Nanobody recognition of a mixed acidic and nonpolar site on a HigA antidote protein

A surface that sets carboxylates beside nonpolar side chains poses two problems at once. A binder must compensate the charges for the water they lose, and it must fit the neighbouring hydrocarbon closely enough to profit from burying it. The target here is a HigA family addiction module antidote protein from Treponema sp., possibly a single domain of it, and the binder is a nanobody (VHH) of 113 residues. All structures and binding effects described are model predictions, and experiments might show something different.

Target sequence: MSGATFPSPGEILRKQFMNTRGISIYRLAKDSGIPATRVSGILRGQRKINAESALRLARYFGNDPEYWLGIQNRYDLAEERRRLTDALSKIRSVS

Starting nanobody sequence: DVQLQASGGGSVQAGGSLRLSCVASQNIEDIPLMGWYRQVPGSQRERVALIVFETPIYAGSVEGRFTISRDNAKNSIYLQMNNLKPEDSAVYYCRAVDSGTYWGQGTQVTVSS

Co-folded model of the target and the binder:
């Protein structure tokens, strides 16, 4: 079954990291140093996980900044490929 | 929970090659980050190579000599280690990161001069 949408980084952060540990936006912002408005923006899909946020999330959750940047990159590419299929087909590769 | 089984360690002379394998208990296609770490007694585990989905990332000390790869059909990652040096001697661990972090058992690599 093709066409499955990759979960957004905000959905992953909320469901798989925060909800499972009972961590609020306030607690995450306080303890990671990410401003609460940016945390909320990430969760709503209004802001990307940038390199600083990835470093802070990785330290807080005990994983890697490359994990956070990787899920963001995969999501962004999946969304843009859907939007840009026709435009990209018109670009010729350089030799 | 992801169960990881590492294998392929052994003893080789400097300049030799080994290939490590790590088989996961479940489909790895959607696991964002997998990788290899190593540890000598008395030190912290150090990062050797990561594979983020399909993109490899290497520690500077192994770049050009080691190659990480992912085979989703076999639920495995591999570490091809060429031109081995005595300082590469360590216990090597595979790791998987999704919502949790999971470690395999270590496999010993010993490189003699």
């Amino acid at each position: 079954m093709s066409g499955a949408t990759f979960p957004s980084p905000g959905e992953i952060l909320r469901k798989q990291f925060m909800n499972t540990r009972g961590i609020s936006i306030y607690r995450l912002a306080k303890d990671s140093g990410i401003p609460a408005t940016r945390v909320s923006g990430i969760l709503r899909g209004q802001r990307k996980i940038n390199a600083e946020s990835a470093l802070r999330l990785a330290r807080y959750f005990g994983n890697d900044p490359e994990y956070w940047l990787g899920i963001q990159n995969r999501y962004d590419l999946a969304e843009e490929r859907r939007r840009l299929t026709d435009a990209l087909s018109k670009i010729r590769s350089v030799s | 929970d992801v169960q990881l089984q590492a294998s392929g360690g052994g003893s080789v002379q400097a300049g030799g090659s080994l290939r490590l394998s790590c088989v996961a208990s479940q489909n790895i296609e959607d696991i964002p980050l997998m990788g290899w770490y190593r540890q000598v007694p008395g030190s912290q585990r150090e990062r050797v190579a990561l594979i983020v989905f399909e993109t490899p990332i290497y520690a500077g000390s192994v770049e050009g000599r080691f190659t990480i790869s992912r085979d989703n059909a076999k639920n495995s990652i591999y570490l091809q280690m060429n031109n081995l040096k005595p300082e590469d001697s360590a216990v090597y661990y595979c790791r998987a990161v999704d919502s949790g972090t999971y470690w395999g058992q270590g496999t010993q690599v010993t490189v003699s001069s």

Numbering runs sequentially along each chain and follows no antibody convention. The target offers the acids Asp64, in a loop, and Glu66, in a helix, beside the helical residues Tyr67, Gly70, Ile71 and Arg74. In the starting complex, the nanobody meets the acids with framework residues Tyr37 and Arg47 and with Arg95 of CDR3, while all three CDR loops contribute packing. Each candidate is made from the incumbent, the best design so far, and is compared with it. Substitutions always refer to the nanobody.

1. L33M changes a CDR1 leucine that rests against the target's Asp64, Glu66 and Tyr67. The substitution is predicted to impair binding. Met33 retains only the contact with Asp64. In these surroundings, a flexible, unbranched chain seems to cover the meeting point of the acids and the aromatic ring less well than leucine does. The starting design remains the incumbent.

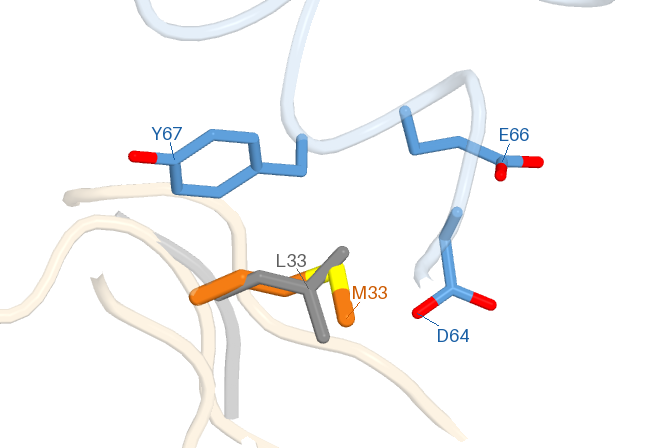
L33M beside target Asp64, Glu66 and Tyr67, with the old side chain in gray, the new one in orange and target residues in blue. These views use one predicted model apiece and draw its polar contacts as dashes; the description keeps to bonds found in a majority of the models.

2. V97S puts a small hydroxyl side chain in CDR3, where valine lies against the target's Tyr67. The model predicts impaired binding, and Val97 stays. Ser97 only grazes target Asn63 and Tyr67, which suggests that the ring is better served by valine's methyl groups than by a smaller, polar neighbour.

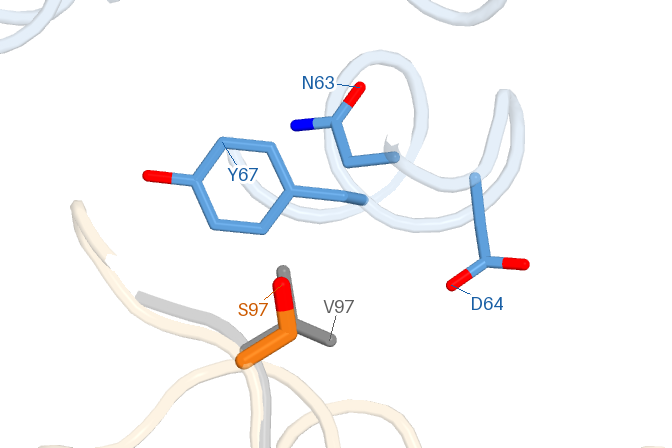
V97S with target Asn63, Asp64 and Tyr67.

3. F53R/V97Y alters both the CDR2 phenylalanine that covers target Gly70, Ile71 and Arg74 and the valine beside target Tyr67. Together they are predicted to impair binding severely, and the pair is discarded. No reliable complex emerges. Arg53 would bring positive charge toward Arg74, and Tyr97 might crowd Tyr67, but the two effects cannot be separated.

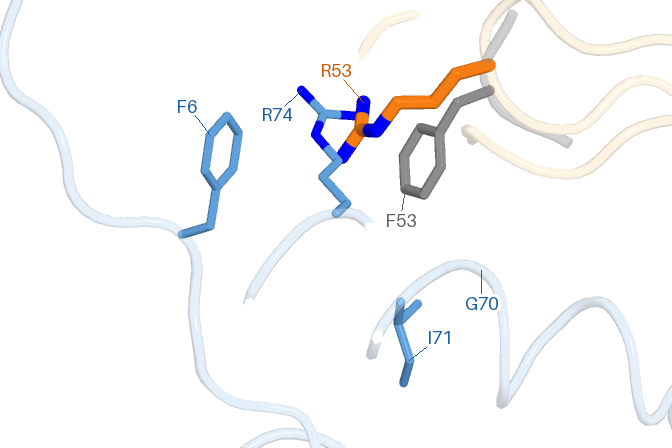
F53R, laid onto the incumbent's pose, with target Phe6, Gly70, Ile71 and Arg74.

4. P32F replaces the CDR1 proline that sits against the target's Tyr67 and Ile71. A large impairment of binding is predicted, so proline is retained. The model cannot place this candidate with confidence. Phenylalanine is much bulkier and lacks proline's restraint on the backbone, and either difference could spoil the fit.

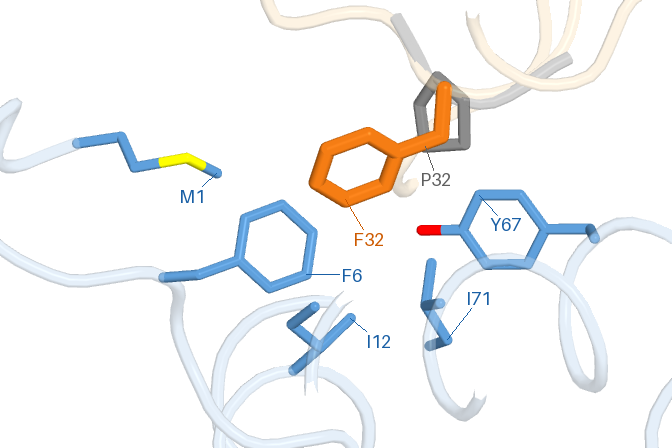
P32F with target Met1, Phe6, Ile12, Tyr67 and Ile71.

5. D98T exchanges a CDR3 aspartate whose backbone forms a hydrogen bond with target Tyr67. This is predicted to improve binding, and the candidate becomes the incumbent. Thr98 makes only glancing contact with target Phe17 and Tyr67, and the hydrogen bond is no longer seen, so the contacts do not explain the gain. Removing a negative charge near aromatic rings and an acidic patch may help.

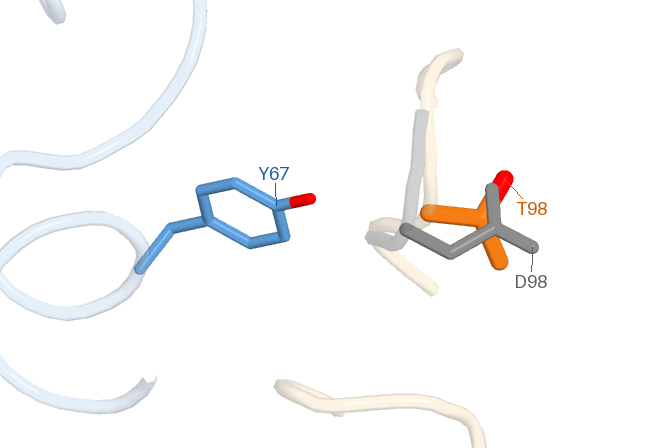
D98T with target Tyr67.

6. P32K/F53S introduces polar side chains in place of the proline on target Tyr67 and Ile71 and the phenylalanine on Gly70, Ile71 and Arg74. Binding is predicted to be greatly impaired, and neither substitution is kept. The binding mode becomes uncertain. A plausible cause is the loss of nonpolar cover around Ile71, which both original residues touch.

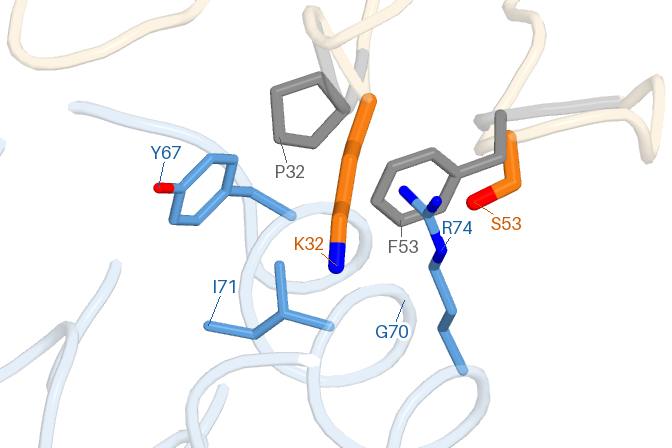
P32K/F53S, laid onto the incumbent's pose, with target Tyr67, Gly70, Ile71 and Arg74.

7. V97G/T98Y removes the valine side chain from the target's Tyr67 and enlarges the threonine that brushes Phe17 and Tyr67. The prediction is a severe impairment of binding, leaving the incumbent in place. No dependable geometry is found. Losing the valine contact would fit the result for V97S, although glycine's flexibility or tyrosine's bulk could also contribute.

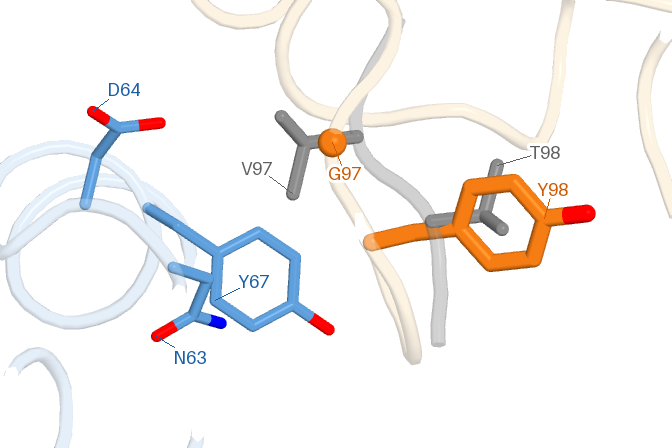
V97G/T98Y with target Asn63, Asp64 and Tyr67.

8. L33I/F53L makes two conservative exchanges, at the leucine touching target Asp64, Glu66 and Tyr67 and at the phenylalanine touching Gly70, Ile71 and Arg74. The pair is predicted to impair binding sharply and is set aside. The model settles on no convincing arrangement. Both positions remain hydrophobic, so shape probably matters at one or both.

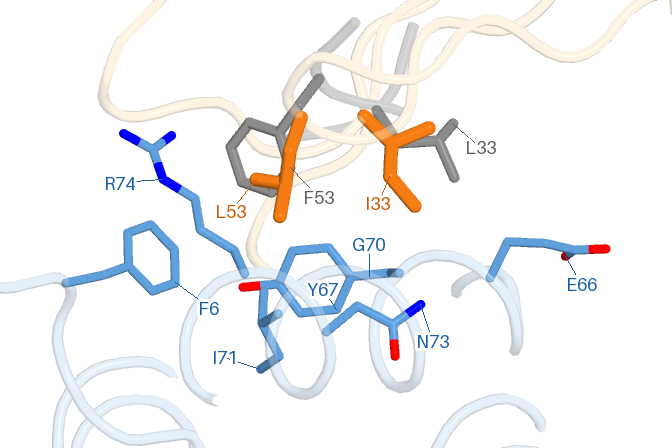
L33I/F53L with target Phe6, Glu66, Tyr67, Gly70, Ile71, Asn73 and Arg74.

9. P32L/F53H places leucine where proline meets target Tyr67 and Ile71, and histidine where phenylalanine meets Gly70, Ile71 and Arg74. Predicted binding is heavily impaired, and the incumbent stands. The docking is too uncertain to assign contacts. Histidine offers a smaller, more polar ring and leucine frees the backbone, but neither can be blamed individually.

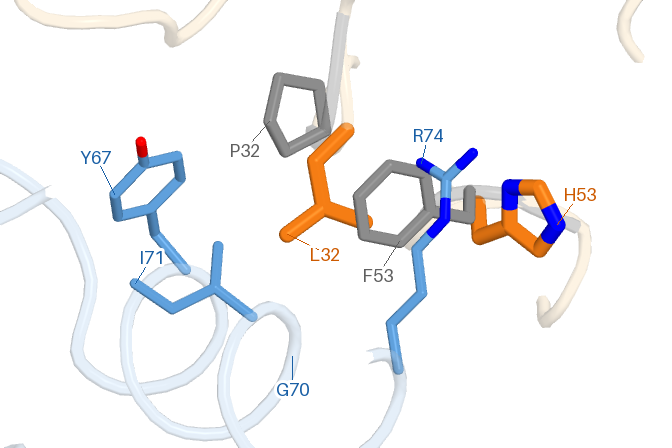
P32L/F53H with target Tyr67, Gly70, Ile71 and Arg74.

10. F53I/I57Y changes two CDR2 residues, the phenylalanine over target Gly70, Ile71 and Arg74 and an isoleucine that just reaches Glu66. This candidate is predicted to impair binding and is not adopted. Ile53 holds only Arg74, and Tyr57 finds no lasting partner. The nanobody's Val52 gains contact with Glu66, while its Tyr37 loses a hydrogen bond to Asp64. Reduced coverage of the helix is a likely contributor.

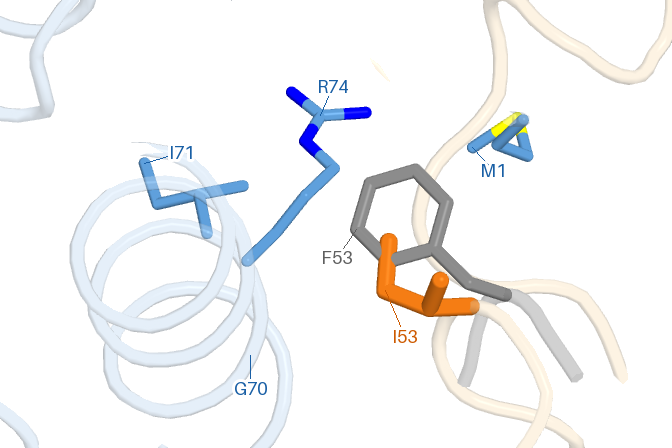
F53I with target Met1, Gly70, Ile71 and Arg74.

11. P32I sets a branched hydrocarbon in place of the proline adjoining target Tyr67 and Ile71. Impaired binding is the predicted result, so Pro32 stays. Ile32 touches the same partners, and the nanobody's Ile57 now leans on target Glu66. With no contact lost, the explanation may lie in proline's compact ring or its ability to hold CDR1 in shape.

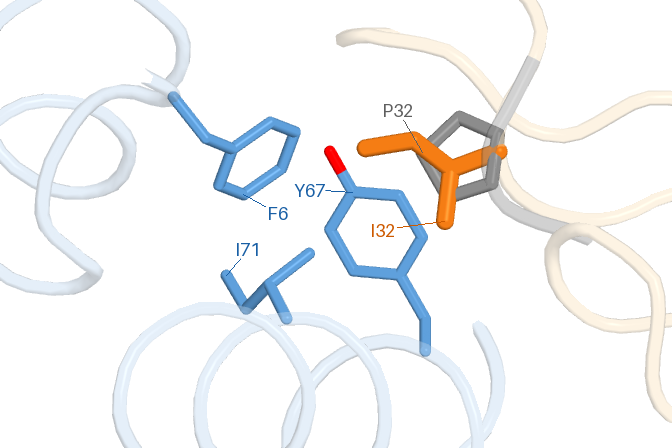
P32I with target Phe6, Tyr67 and Ile71.

12. G100R/T101V alters a CDR3 glycine with no persistent target contact and a threonine that skims target Gly62 and Asn63. The substitutions are predicted to improve binding, and both enter the incumbent. Val101 now nestles against Asn63. Arg100 lies against the target's Arg21, despite their like charges. The added packing may outweigh that repulsion, but the benefit cannot be assigned to either substitution alone.

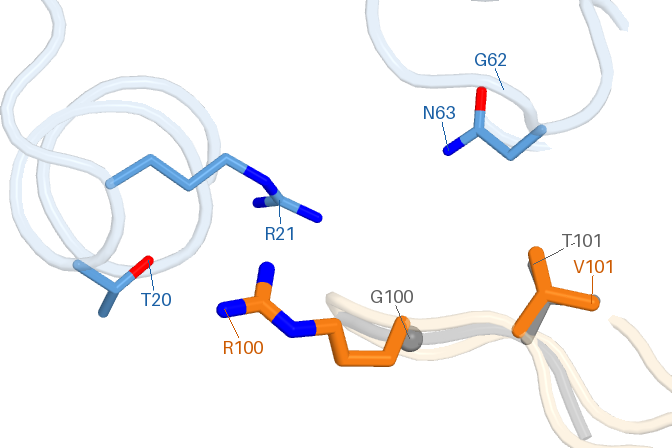
G100R/T101V with target Thr20, Arg21, Gly62 and Asn63.

13. T98D/V101G restores aspartate where threonine lightly meets target Phe17 and Tyr67, and removes the valine side chain from Asn63. The model predicts a large impairment of binding, so Thr98 and Val101 are kept. Asp98 grazes the same rings, while Gly101 has no stable contact. Farther away, the nanobody's Pro32 loses Ile71 and its Arg47 loses the salt bridge to Asp64. Changes in CDR3 thus appear able to shift the wider interface.

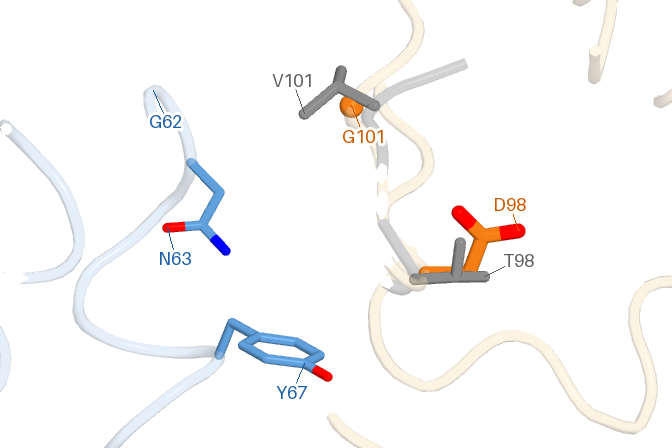
T98D/V101G with target Gly62, Asn63 and Tyr67.

14. P32L/V101P removes the proline beside target Tyr67 and Ile71 and installs one in place of the valine on Asn63. The combination is predicted to impair binding greatly and is dropped. No trustworthy complex results. Both substitutions change backbone freedom, loosening CDR1 and constraining CDR3, so either loop could be distorted.

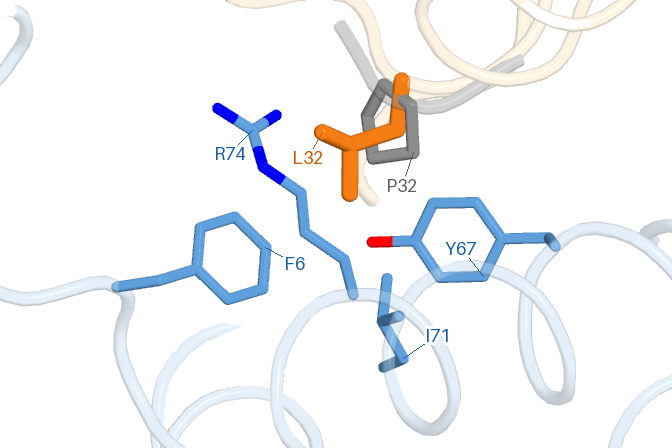
P32L with target Phe6, Tyr67, Ile71 and Arg74.

15. P32T/I57F replaces the proline on target Tyr67 and Ile71 together with the isoleucine at the edge of Glu66. Binding is predicted to be impaired, and the incumbent is unchanged. Thr32 keeps Tyr67 but not Ile71, while Phe57 makes fuller contact with Glu66. Whatever that contact adds, it probably fails to offset the loss of proline.

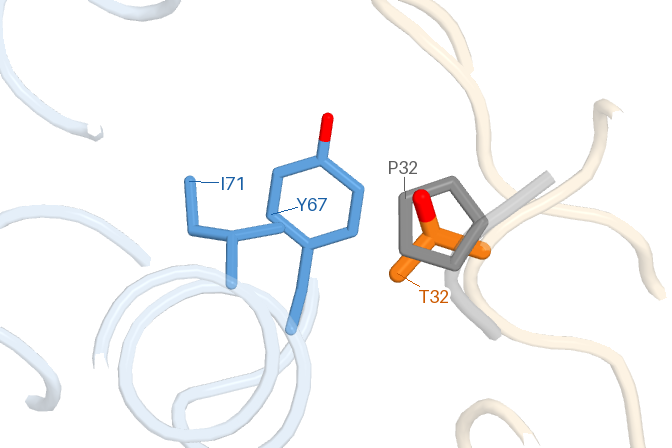
P32T with target Tyr67 and Ile71.

16. F53T/R95T puts threonine in place of both the phenylalanine on target Gly70, Ile71 and Arg74 and the CDR3 arginine paired with Asp64. A severe impairment of binding is predicted, and both original residues stay. The model gives no credible placement. The candidate gives up a broad packing surface and a salt bridge together, so the cost of each is unknown.

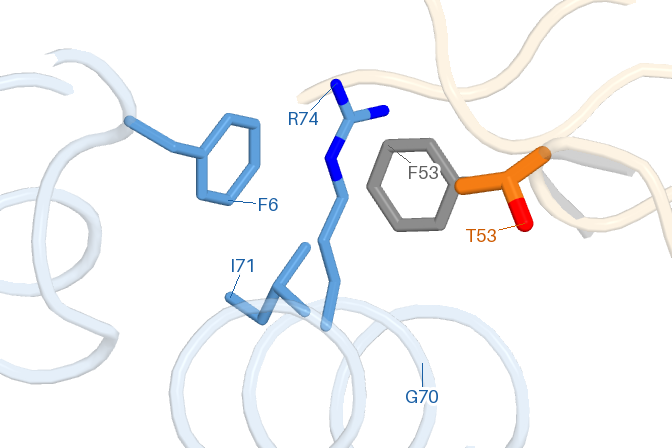
F53T, laid onto the incumbent's pose, with target Phe6, Gly70, Ile71 and Arg74.

17. F53L, made on its own, exchanges the ring covering target Gly70, Ile71 and Arg74 for an aliphatic side chain. It is predicted to impair binding greatly, and Phe53 is retained. Leu53 reaches only Arg74. Glycine leaves a helix surface open to close approach, and a flat ring probably fills that space as leucine cannot. This substitution could also account for much of the decline in candidate 8.

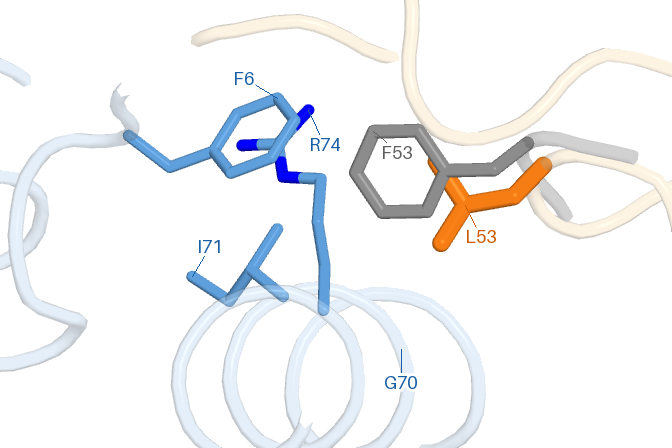
F53L with target Phe6, Gly70, Ile71 and Arg74.

18. L33M/L50A changes the CDR1 leucine touching target Asp64, Glu66 and Tyr67 and shortens a CDR2 leucine that also rests on Glu66. The pair is predicted to improve binding and becomes the incumbent. Met33 contacts Asp64 and Tyr67, Ala50 has no regular partner, and the nanobody's Pro32 loses Ile71. These contacts do not explain the gain. Since L33M alone was unfavorable in the starting design, its effect may depend on room left by Ala50 or on the altered CDR3. Alternatively, L50A may help by relieving crowding around the Glu66 carboxylate.

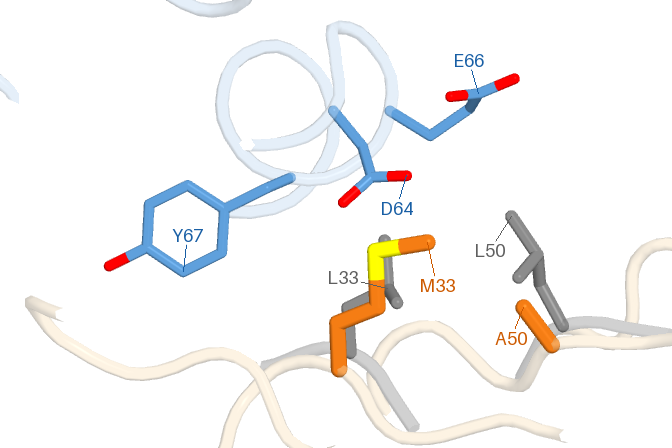
L33M/L50A with target Asp64, Glu66 and Tyr67.

Candidate 18 is the best design overall. It carries L33M/L50A/D98T/G100R/T101V, has a confidently modelled interface, and is predicted to bind far better than the starting nanobody.

Final nanobody sequence: DVQLQASGGGSVQAGGSLRLSCVASQNIEDIPMMGWYRQVPGSQRERVAAIVFETPIYAGSVEGRFTISRDNAKNSIYLQMNNLKPEDSAVYYCRAVTSRVYWGQGTQVTVSS

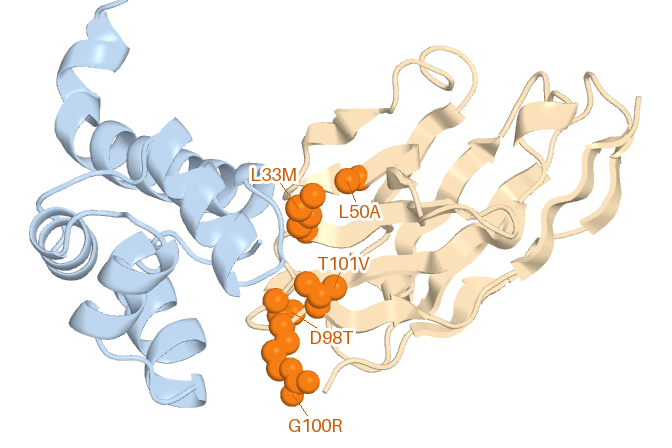
The whole final complex, with the target in pale blue, the nanobody in pale orange and side chains that differ from the start as orange spheres.

The predictions favor a binder that surrounds the target's Tyr67 with nonpolar side chains and lays a flat ring along the helix beyond it. In this nanobody, Pro32, Met33 and Val97 meet Tyr67, while Phe53 covers Gly70, Ile71 and Arg74. Every candidate that replaces Pro32, Phe53 or Val97 is predicted to bind less well, and single substitutions support each of those preferences.

The target's charges are met by complementary ones. The nanobody's Arg47 pairs with Asp64 and Glu66, its Arg95 with Asp64, and its Glu54 with Arg74, although none of these salt bridges is tested in isolation. At the margins, nanobody Ile57 rests on Glu66, Val97 and Val101 meet Asn63, and Ser99 touches Gln16 and Phe17 while forming a backbone hydrogen bond with Arg21.

The predictions also favor neutral threonine over aspartate at position 98. Arg100 with Val101, and Met33 with Ala50, are supported only as pairs, and Arg100 is not among the final design's main contacts. The changes to avoid are a loss of the proline at 32, a smaller or more polar residue at 53, and a trimming of the nonpolar side chain at 97. At 32 and 53, hydrophobicity alone appears insufficient without the matching shape.